# Side-chain replacements in a minibinder against a bacterial cupin

The target is a bacterial cupin type-2 domain-containing protein.

Target sequence: MALVHAQPLDVINVHPLAGKLHEVKTHSLLKTGNLQLMRLVLAAGQTVPEHHVPGEITIQCLEGEAVVTTPGREVLLRVGQLTALPPREPHGLEARTDASLLVTILLHA

Starting minibinder: SLSPDQNFDILFDLADDILDPKAAALAIEPLEEFAALGDEELEVYAHHFAVFLSAINSKLPERRKIKQEGMNEAKSMRKMISQAIEVAKEIAN

Computed backbone of the complex, before any changes:
């Protein structure tokens, strides 16, 4: 089923899902010509294998804990923490707990 | 037709149920529309496809798992998309 995504100036709620975390799937929040937002929902132990995108990316932990892995580093993100990656930086994810993350993607380098 | 973002929302909703023939059948068109994008557009959605493959591979039996090497090149992505479509068609049938 296709979701209706936010438009510029719409208020997007990214609060922790808490007890509803198991009811929500990964989904897009907003896409403009240059910017994309998505909420990523991962179960404890779930991984996303190494990949990259053309532009910059930020990954913010909204709840739980997750590891971002790059060829040279690993960083643990706890609630409220984020990291930014340069264009085309290879990275993977691992959820240490049930987690949701806000992913912001710049669509062009 | 739907935007790539809308098609991925559908795919994310179906991923946990990929072994159900009805869900697998519903996944085919979104995957075929993704395959039809040009290389530049595919690369923009590499993150989304990586998440989708991870989700379905956690449900698929080992013999049907899709290998996720080379996620960042359009040629490799097209191979994995074709494998995903084939698996979905096999389950739906």
């Amino acid at each position: 089923m296709a979701l209706v995504h936010a438009q510029p100036l719409d208020v997007i709620n990214v609060h922790p899902l808490a007890g509803k975390l198991h009811e929500v799937k990964t989904h897009s929040l907003l896409k403009t010509g240059n910017l994309q937002l998505m909420r990523l929902v991962l179960a404890a132990g779930q991984t996303v294998p190494e990949h990259h995108v053309p532009g910059e990316i930020t990954i913010q932990c909204l709840e739980g804990e997750a590891v971002v892995t790059t060829p040279g580093r690993e960083v643990l993100l706890r609630v409220g923490q984020l990291t930014a990656l340069p264009p085309r930086e290879p990275h993977g994810l691992e959820a240490r707990t049930d987690a949701s993350l806000l992913v912001t993607i710049l669509l062009h380098a | 037709s739907l935007s790539p973002d809308q098609n991925f929302d559908i795919l994310f909703d179906l991923a946990d149920d990929i072994l159900d023939p009805k869900a697998a059948a519903l996944a085919i068109e979104p995957l075929e529309e993704f395959a039809a994008l040009g290389d530049e557009e595919l690369e923009v959605y590499a993150h989304h496809f990586a998440v989708f493959l991870s989700a379905i591979n956690s449900k698929l039996p080992e013999r049907r798992k899709i290998k996720q090497e080379g996620m960042n090149e359009a040629k490799s992505m097209r191979k994995m998309i074709s494998q995903a479509i084939e698996v979905a068609k096999e389950i739906a049938n």

All structures and binding effects here are computed estimates that experiments would still have to confirm.

## Y45W and M71K

Our first mutant combines Y45W and M71K, and predicted affinity hardly moves. The binder's Tyr45 hydrogen-bonds to target Lys31, whereas tryptophan only rests against it. Binder Met71 lies against target His51, while lysine finds no lasting partner. These losses do not explain the even result, and the starting design remains our template, the best design so far.

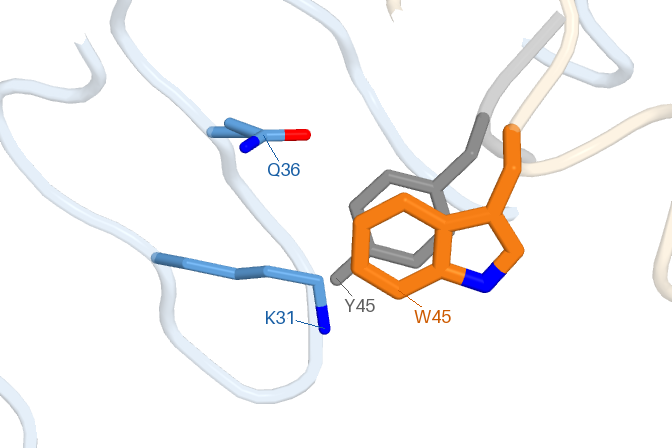
Y45W is shown with the old side chain in gray, the new one in orange, and target Lys31 and Gln36 in blue. These views use one predicted model apiece and draw its polar contacts as dashes; some don't hold up in repeat predictions, and the text doesn't count them.

## D9V and S54A

Together, D9V and S54A are expected to reduce affinity. In the template, Asp9 hydrogen-bonds to target His5 and Ser28, and Ser54 to the backbone of target Thr47. Neither new side chain can form such bonds, but the mutant cannot be placed reliably on the target, so that explanation is tentative. We keep neither replacement.

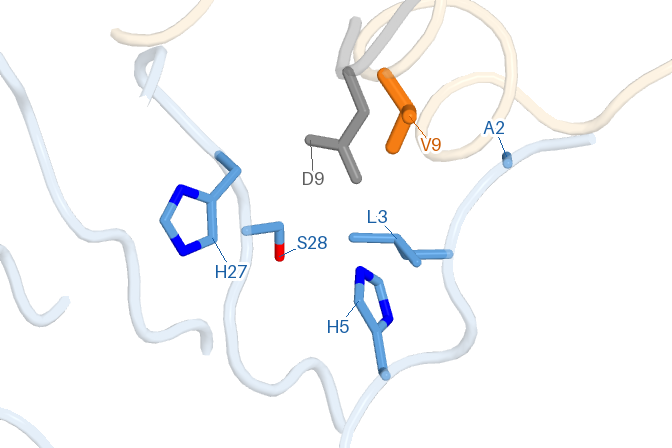
D9V appears beside target Leu3, His5, His27 and Ser28.

## H48T

Predicted affinity falls with H48T, so histidine stays. From the binder's third helix, His48 hydrogen-bonds to target Gln36 and touches Met38. Threonine keeps the Met38 contact but is probably too short for the bond. Binder Phe12 and His47 also lose touch with Met38.

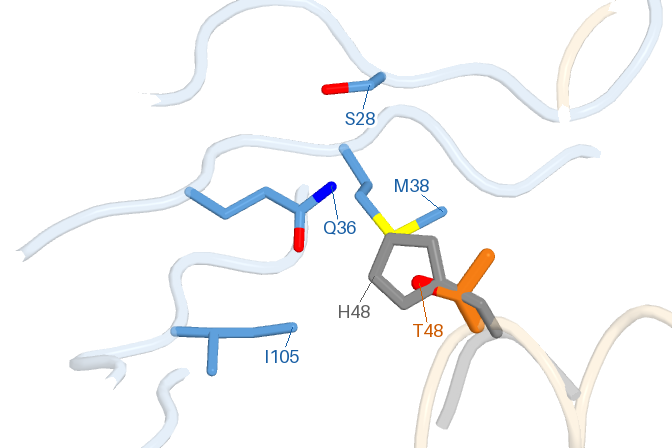
H48T is shown among target Ser28, Gln36, Met38 and Ile105.

## D9F

On its own, D9F is expected to reduce affinity, and we set it aside. Phenylalanine at this first-helix position still meets target His27, but loses aspartate's contact with Leu3 and its hydrogen bonds to His5 and Ser28. A nonpolar ring seems a poor match for those polar target groups.

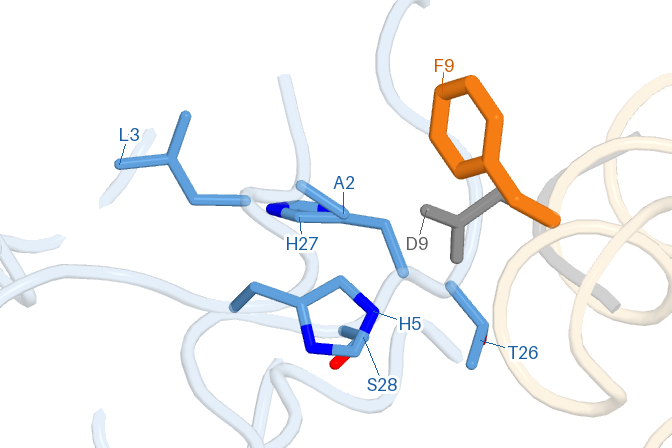
Target Leu3, His5, His27 and Ser28 are drawn around D9F.

## V44Q

The replacement V44Q is expected to enhance affinity. In the binder's third helix, Val44 leans on target Pro54. Glutamine instead reaches target Leu107, touching it and hydrogen-bonding to its backbone, so extra length and an amide tip plausibly help. This mutant becomes the template.

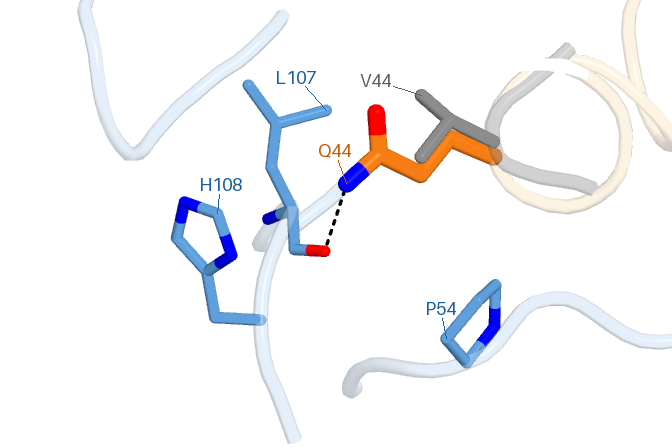
V44Q is shown near target Pro54, Leu107 and His108.

## N72G

With N72G, we expect a large gain in affinity. The binder's loop residue Asn72 contacts target His51 and hydrogen-bonds to His52, which glycine only grazes. Its neighbors take over: binder Met71 forms a backbone-to-backbone hydrogen bond with His52, and binder Glu73 bonds to that histidine too. Glycine's flexibility may let the loop settle into this arrangement. We carry it forward.

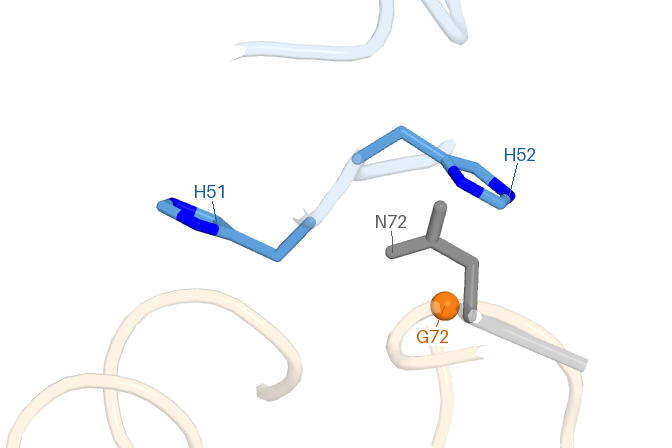
N72G appears alongside target His51 and His52.

## Q68P and M71I

Pairing Q68P with M71I is expected to enhance affinity, and both join the template. Proline keeps glutamine's contact with target Pro49. Isoleucine preserves methionine's contact with target His51 and the backbone pairing with His52, and also reaches Pro49. A stiffer loop or a closer nonpolar fit could be responsible, but this mutant cannot separate the two.

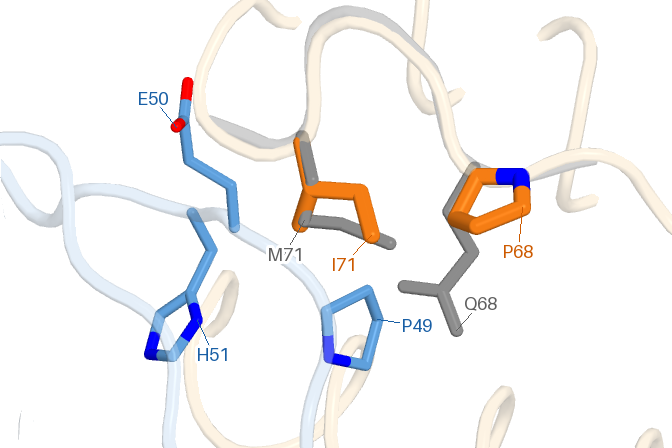
M71I and Q68P are shown with target Pro49, Glu50 and His51.

## D13Q and A35K

D13Q and A35K leave expected affinity about where it was. In the binder's first helix, Gln13 lies against target Lys25, which aspartate only brushes. Position 35, in the second helix, has no stable target contact with either side chain. The closer approach to Lys25 appears to matter little, and the template stands.

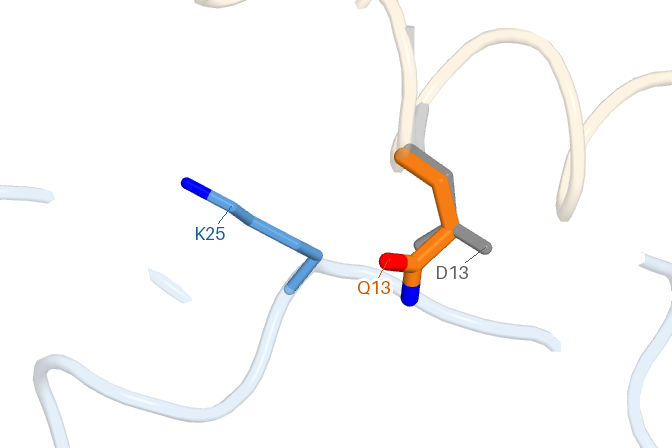
D13Q is drawn next to target Lys25.

## D13Q and S54G

When D13Q comes with S54G, predicted affinity rises, and both enter the template. Binder Gln13 again meets target Lys25. Glycine gives up serine's hydrogen bond to the backbone of target Thr47 and only skims Thr47 and Pro49. Since the previous mutant also carries D13Q and shows no gain, S54G is the likelier cause. The contacts do not show why, though removing the side chain may relieve crowding.

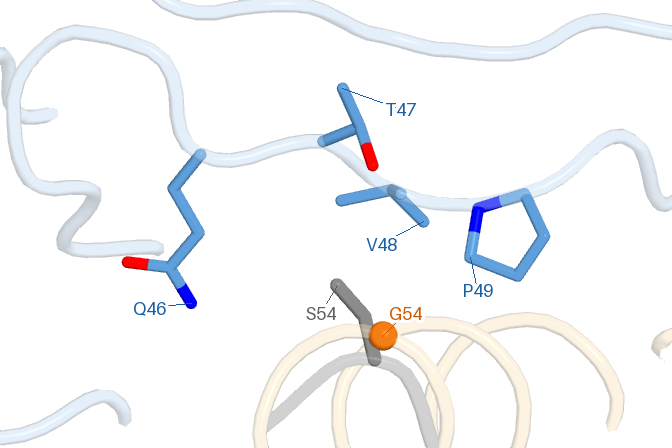
S54G is shown beside target Gln46, Thr47, Val48 and Pro49.

## D9K and Q13D

Little change in affinity is expected from D9K with Q13D, so the template holds. Binder Lys9 abandons aspartate's bonds to target His5 and Ser28 and lies along Ala2 and Leu3, while binder Asp13 largely lets go of target Lys25. A new salt bridge from binder Asp5 to target Lys31 may help compensate. Aspartate at position 9 thus seems replaceable in some settings.

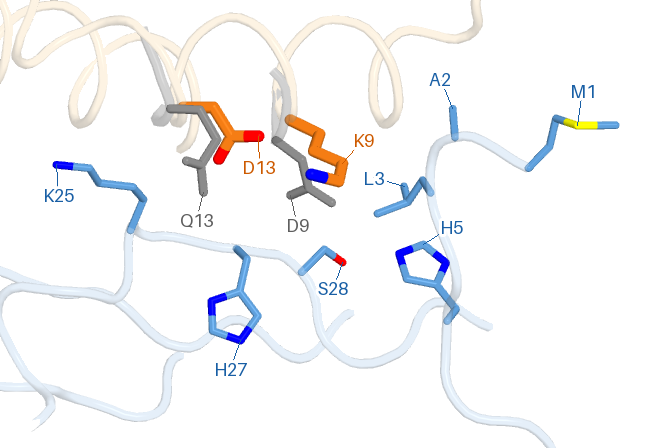
D9K and Q13D appear with target Ala2, Leu3, His5, Lys25 and Ser28.

## F12D

F12D is expected to reduce affinity sharply. In the template's first helix, Phe12 rests against target Thr26 and Met38. Aspartate leaves both and touches target Lys25, which binder Gln13 no longer contacts. A small charged group presumably cannot cover this patch as the ring does, and we retain phenylalanine.

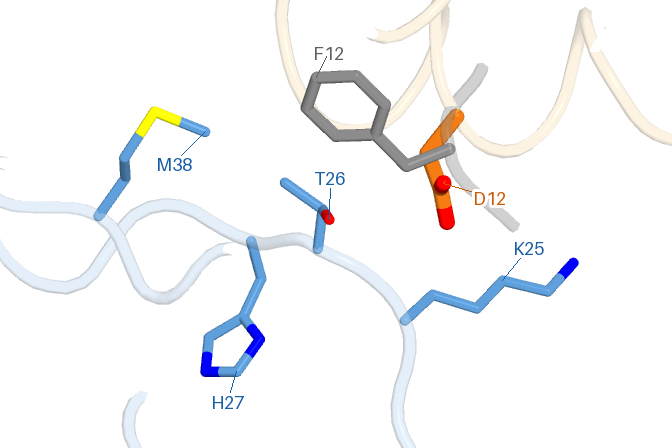
F12D is shown among target Lys25, Thr26, His27 and Met38.

## Y45I and I71N

Combining Y45I and I71N brings a large drop in predicted affinity, and neither is kept. Binder Tyr45 hydrogen-bonds to target Lys31 and Gln36 in this template, whereas isoleucine makes no persistent contact. Binder Asn71 still holds target His51 and His52 but loses Pro49. Lost reach at one position and lost nonpolar surface at the other could both contribute.

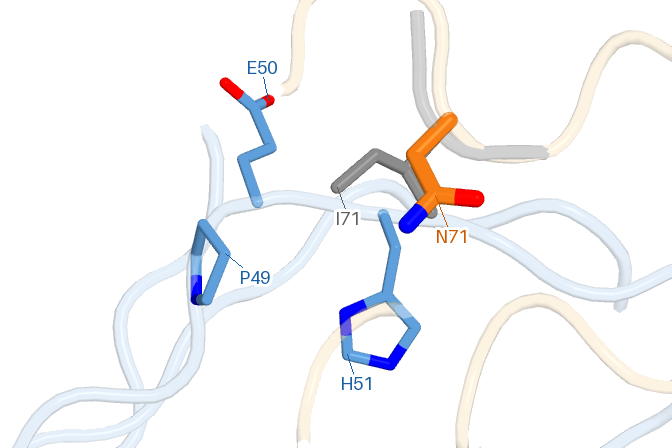
Target Pro49, Glu50 and His51 are drawn beside I71N.

## F12V and Q44A

The mutant carrying F12V and Q44A is expected to bind more weakly, leaving the template unchanged. Binder Val12 keeps target Thr26 but falls short of Met38, although binder Phe8 now touches both. Position 44 makes only glancing contacts here, as either glutamine or alanine. Loss of the ring would fit the F12D result, but we cannot assign the effect to one replacement.

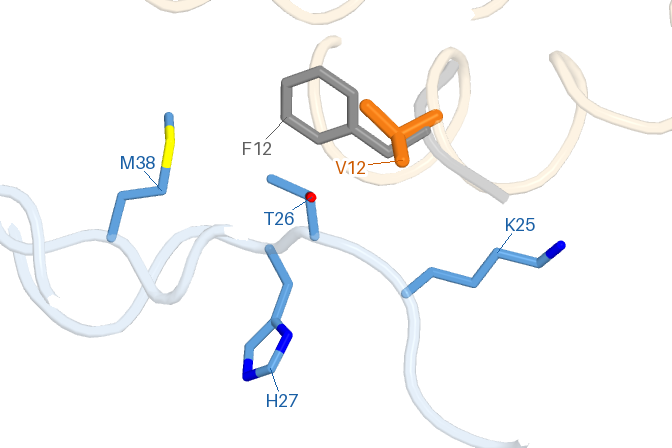
F12V appears near target Lys25, Thr26, His27 and Met38.

## D9L and G72T

We expect lower affinity from D9L with G72T, and adopt neither. Leucine trades aspartate's bonds to target His5 and Ser28 for contact with Met1 and Leu3. Threonine hydrogen-bonds to the backbone of target His52, much as the binder's original Asn72 does. The cost could lie in the missing polar bonds, a less flexible loop, or both.

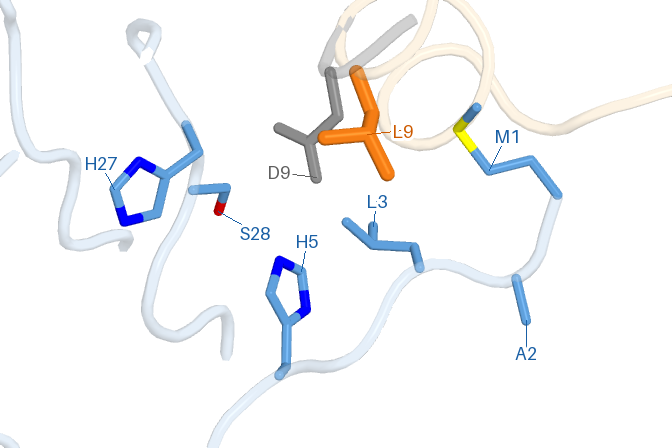
D9L is shown with target Met1, Leu3, His5 and Ser28.

## I71V

I71V has no appreciable effect on predicted affinity. One carbon smaller, valine loses target Pro49 but retains the His51 contact and the backbone pairing with His52. This suggests that reaching Pro49 from here is dispensable. The template keeps isoleucine.

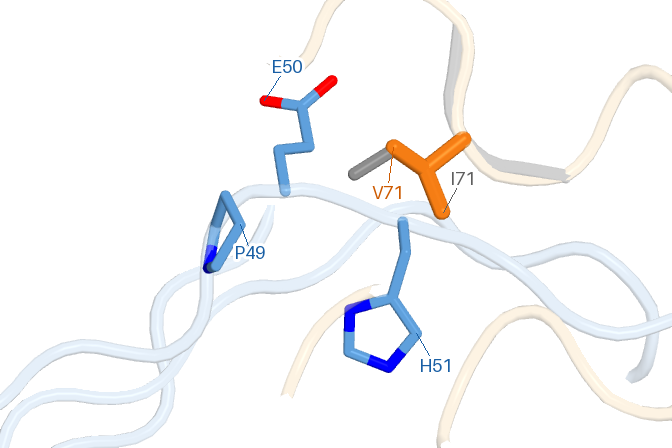
I71V is drawn alongside target Pro49, Glu50 and His51.

## G54T

Introducing G54T is expected to reduce affinity, so glycine stays. Where glycine scarcely meets the target, threonine hydrogen-bonds to the backbone of Thr47 and presses against Thr47 and Val48. Added contacts do not account for a loss, but the result agrees with S54G in suggesting that the binder's third helix has little room here.

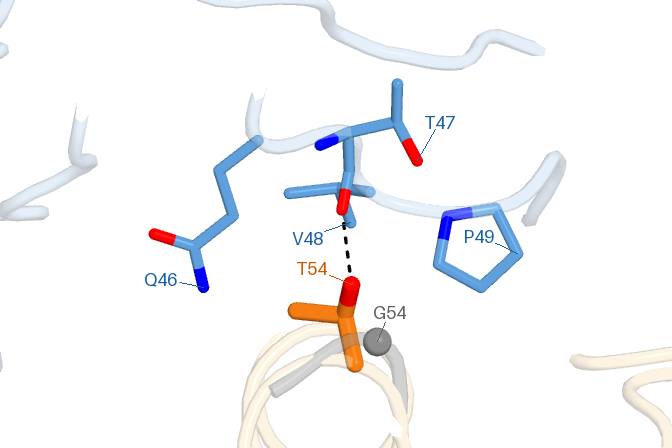
G54T appears beside target Gln46, Thr47, Val48 and Pro49.

## E43W

With E43W, expected affinity is essentially unchanged. The binder's Glu43 forms a salt bridge with target Arg88. Tryptophan instead spreads across target His52, Val53, Pro54 and Arg88 and hydrogen-bonds to His52. The broader contact may simply offset the lost charge pair, and the template retains glutamate.

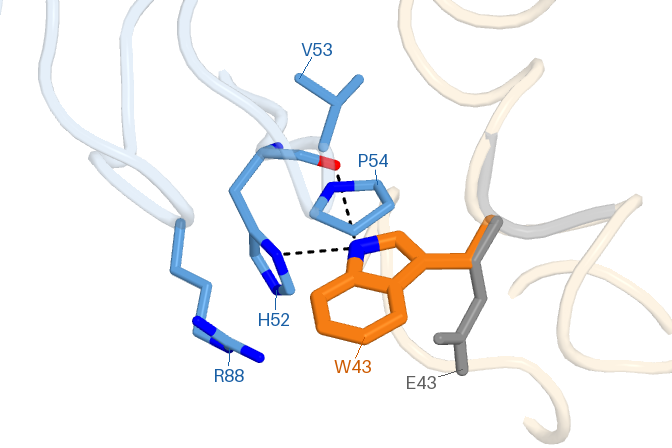
E43W is shown among target His52, Val53, Pro54 and Arg88.

## The resulting design

The best design carries V44Q, N72G, Q68P, M71I, D13Q and S54G. Its interface is modelled with confidence, and it is expected to bind far more strongly than the starting minibinder.

Final sequence: SLSPDQNFDILFQLADDILDPKAAALAIEPLEEFAALGDEELEQYAHHFAVFLGAINSKLPERRKIKPEGIGEAKSMRKMISQAIEVAKEIAN

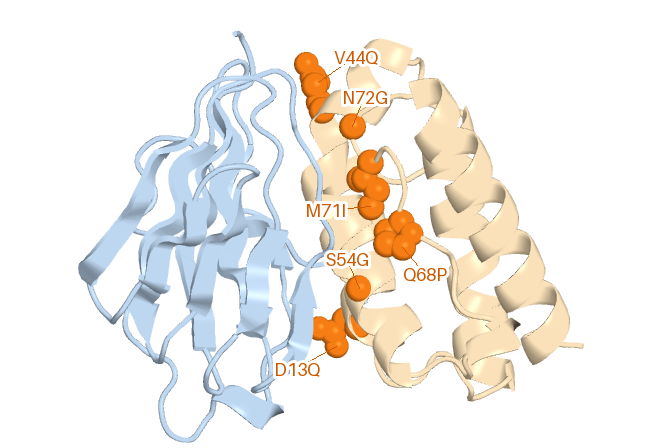
The whole complex shows the target in pale blue and the binder in pale orange, with side chains that differ from the start as orange spheres.

## What this target wants from a binder

On the binder's first helix, the predictions favor a large nonpolar side chain, Phe12, against target Thr26 and Met38. Acidic residues flank it: Asp5 bonds to target Ser28 and Gln36, Asp9 to His5 and Ser28, and Asp16 to Lys25. Position 9 tolerates lysine alongside Q13D, but every mutant with a hydrophobic residue there fares worse.

On the third helix, they favor Gln44 over valine, His48 over threonine and, less certainly, an aromatic residue at 45 near target Lys31. Position 43 accepts glutamate or tryptophan. Binder His47, Ala50 and Val51 cover a largely nonpolar target surface that includes Met38, Leu40, Pro49 and Val103, although no mutant tests them.

In the following loop, they favor Pro68 together with isoleucine or valine at 71, whose backbone pairs with target His52. Glycine is preferred at binder positions 54 and 72. The predictions argue against putting a small charged residue at 12, and against filling either glycine site just to gain a hydrogen bond.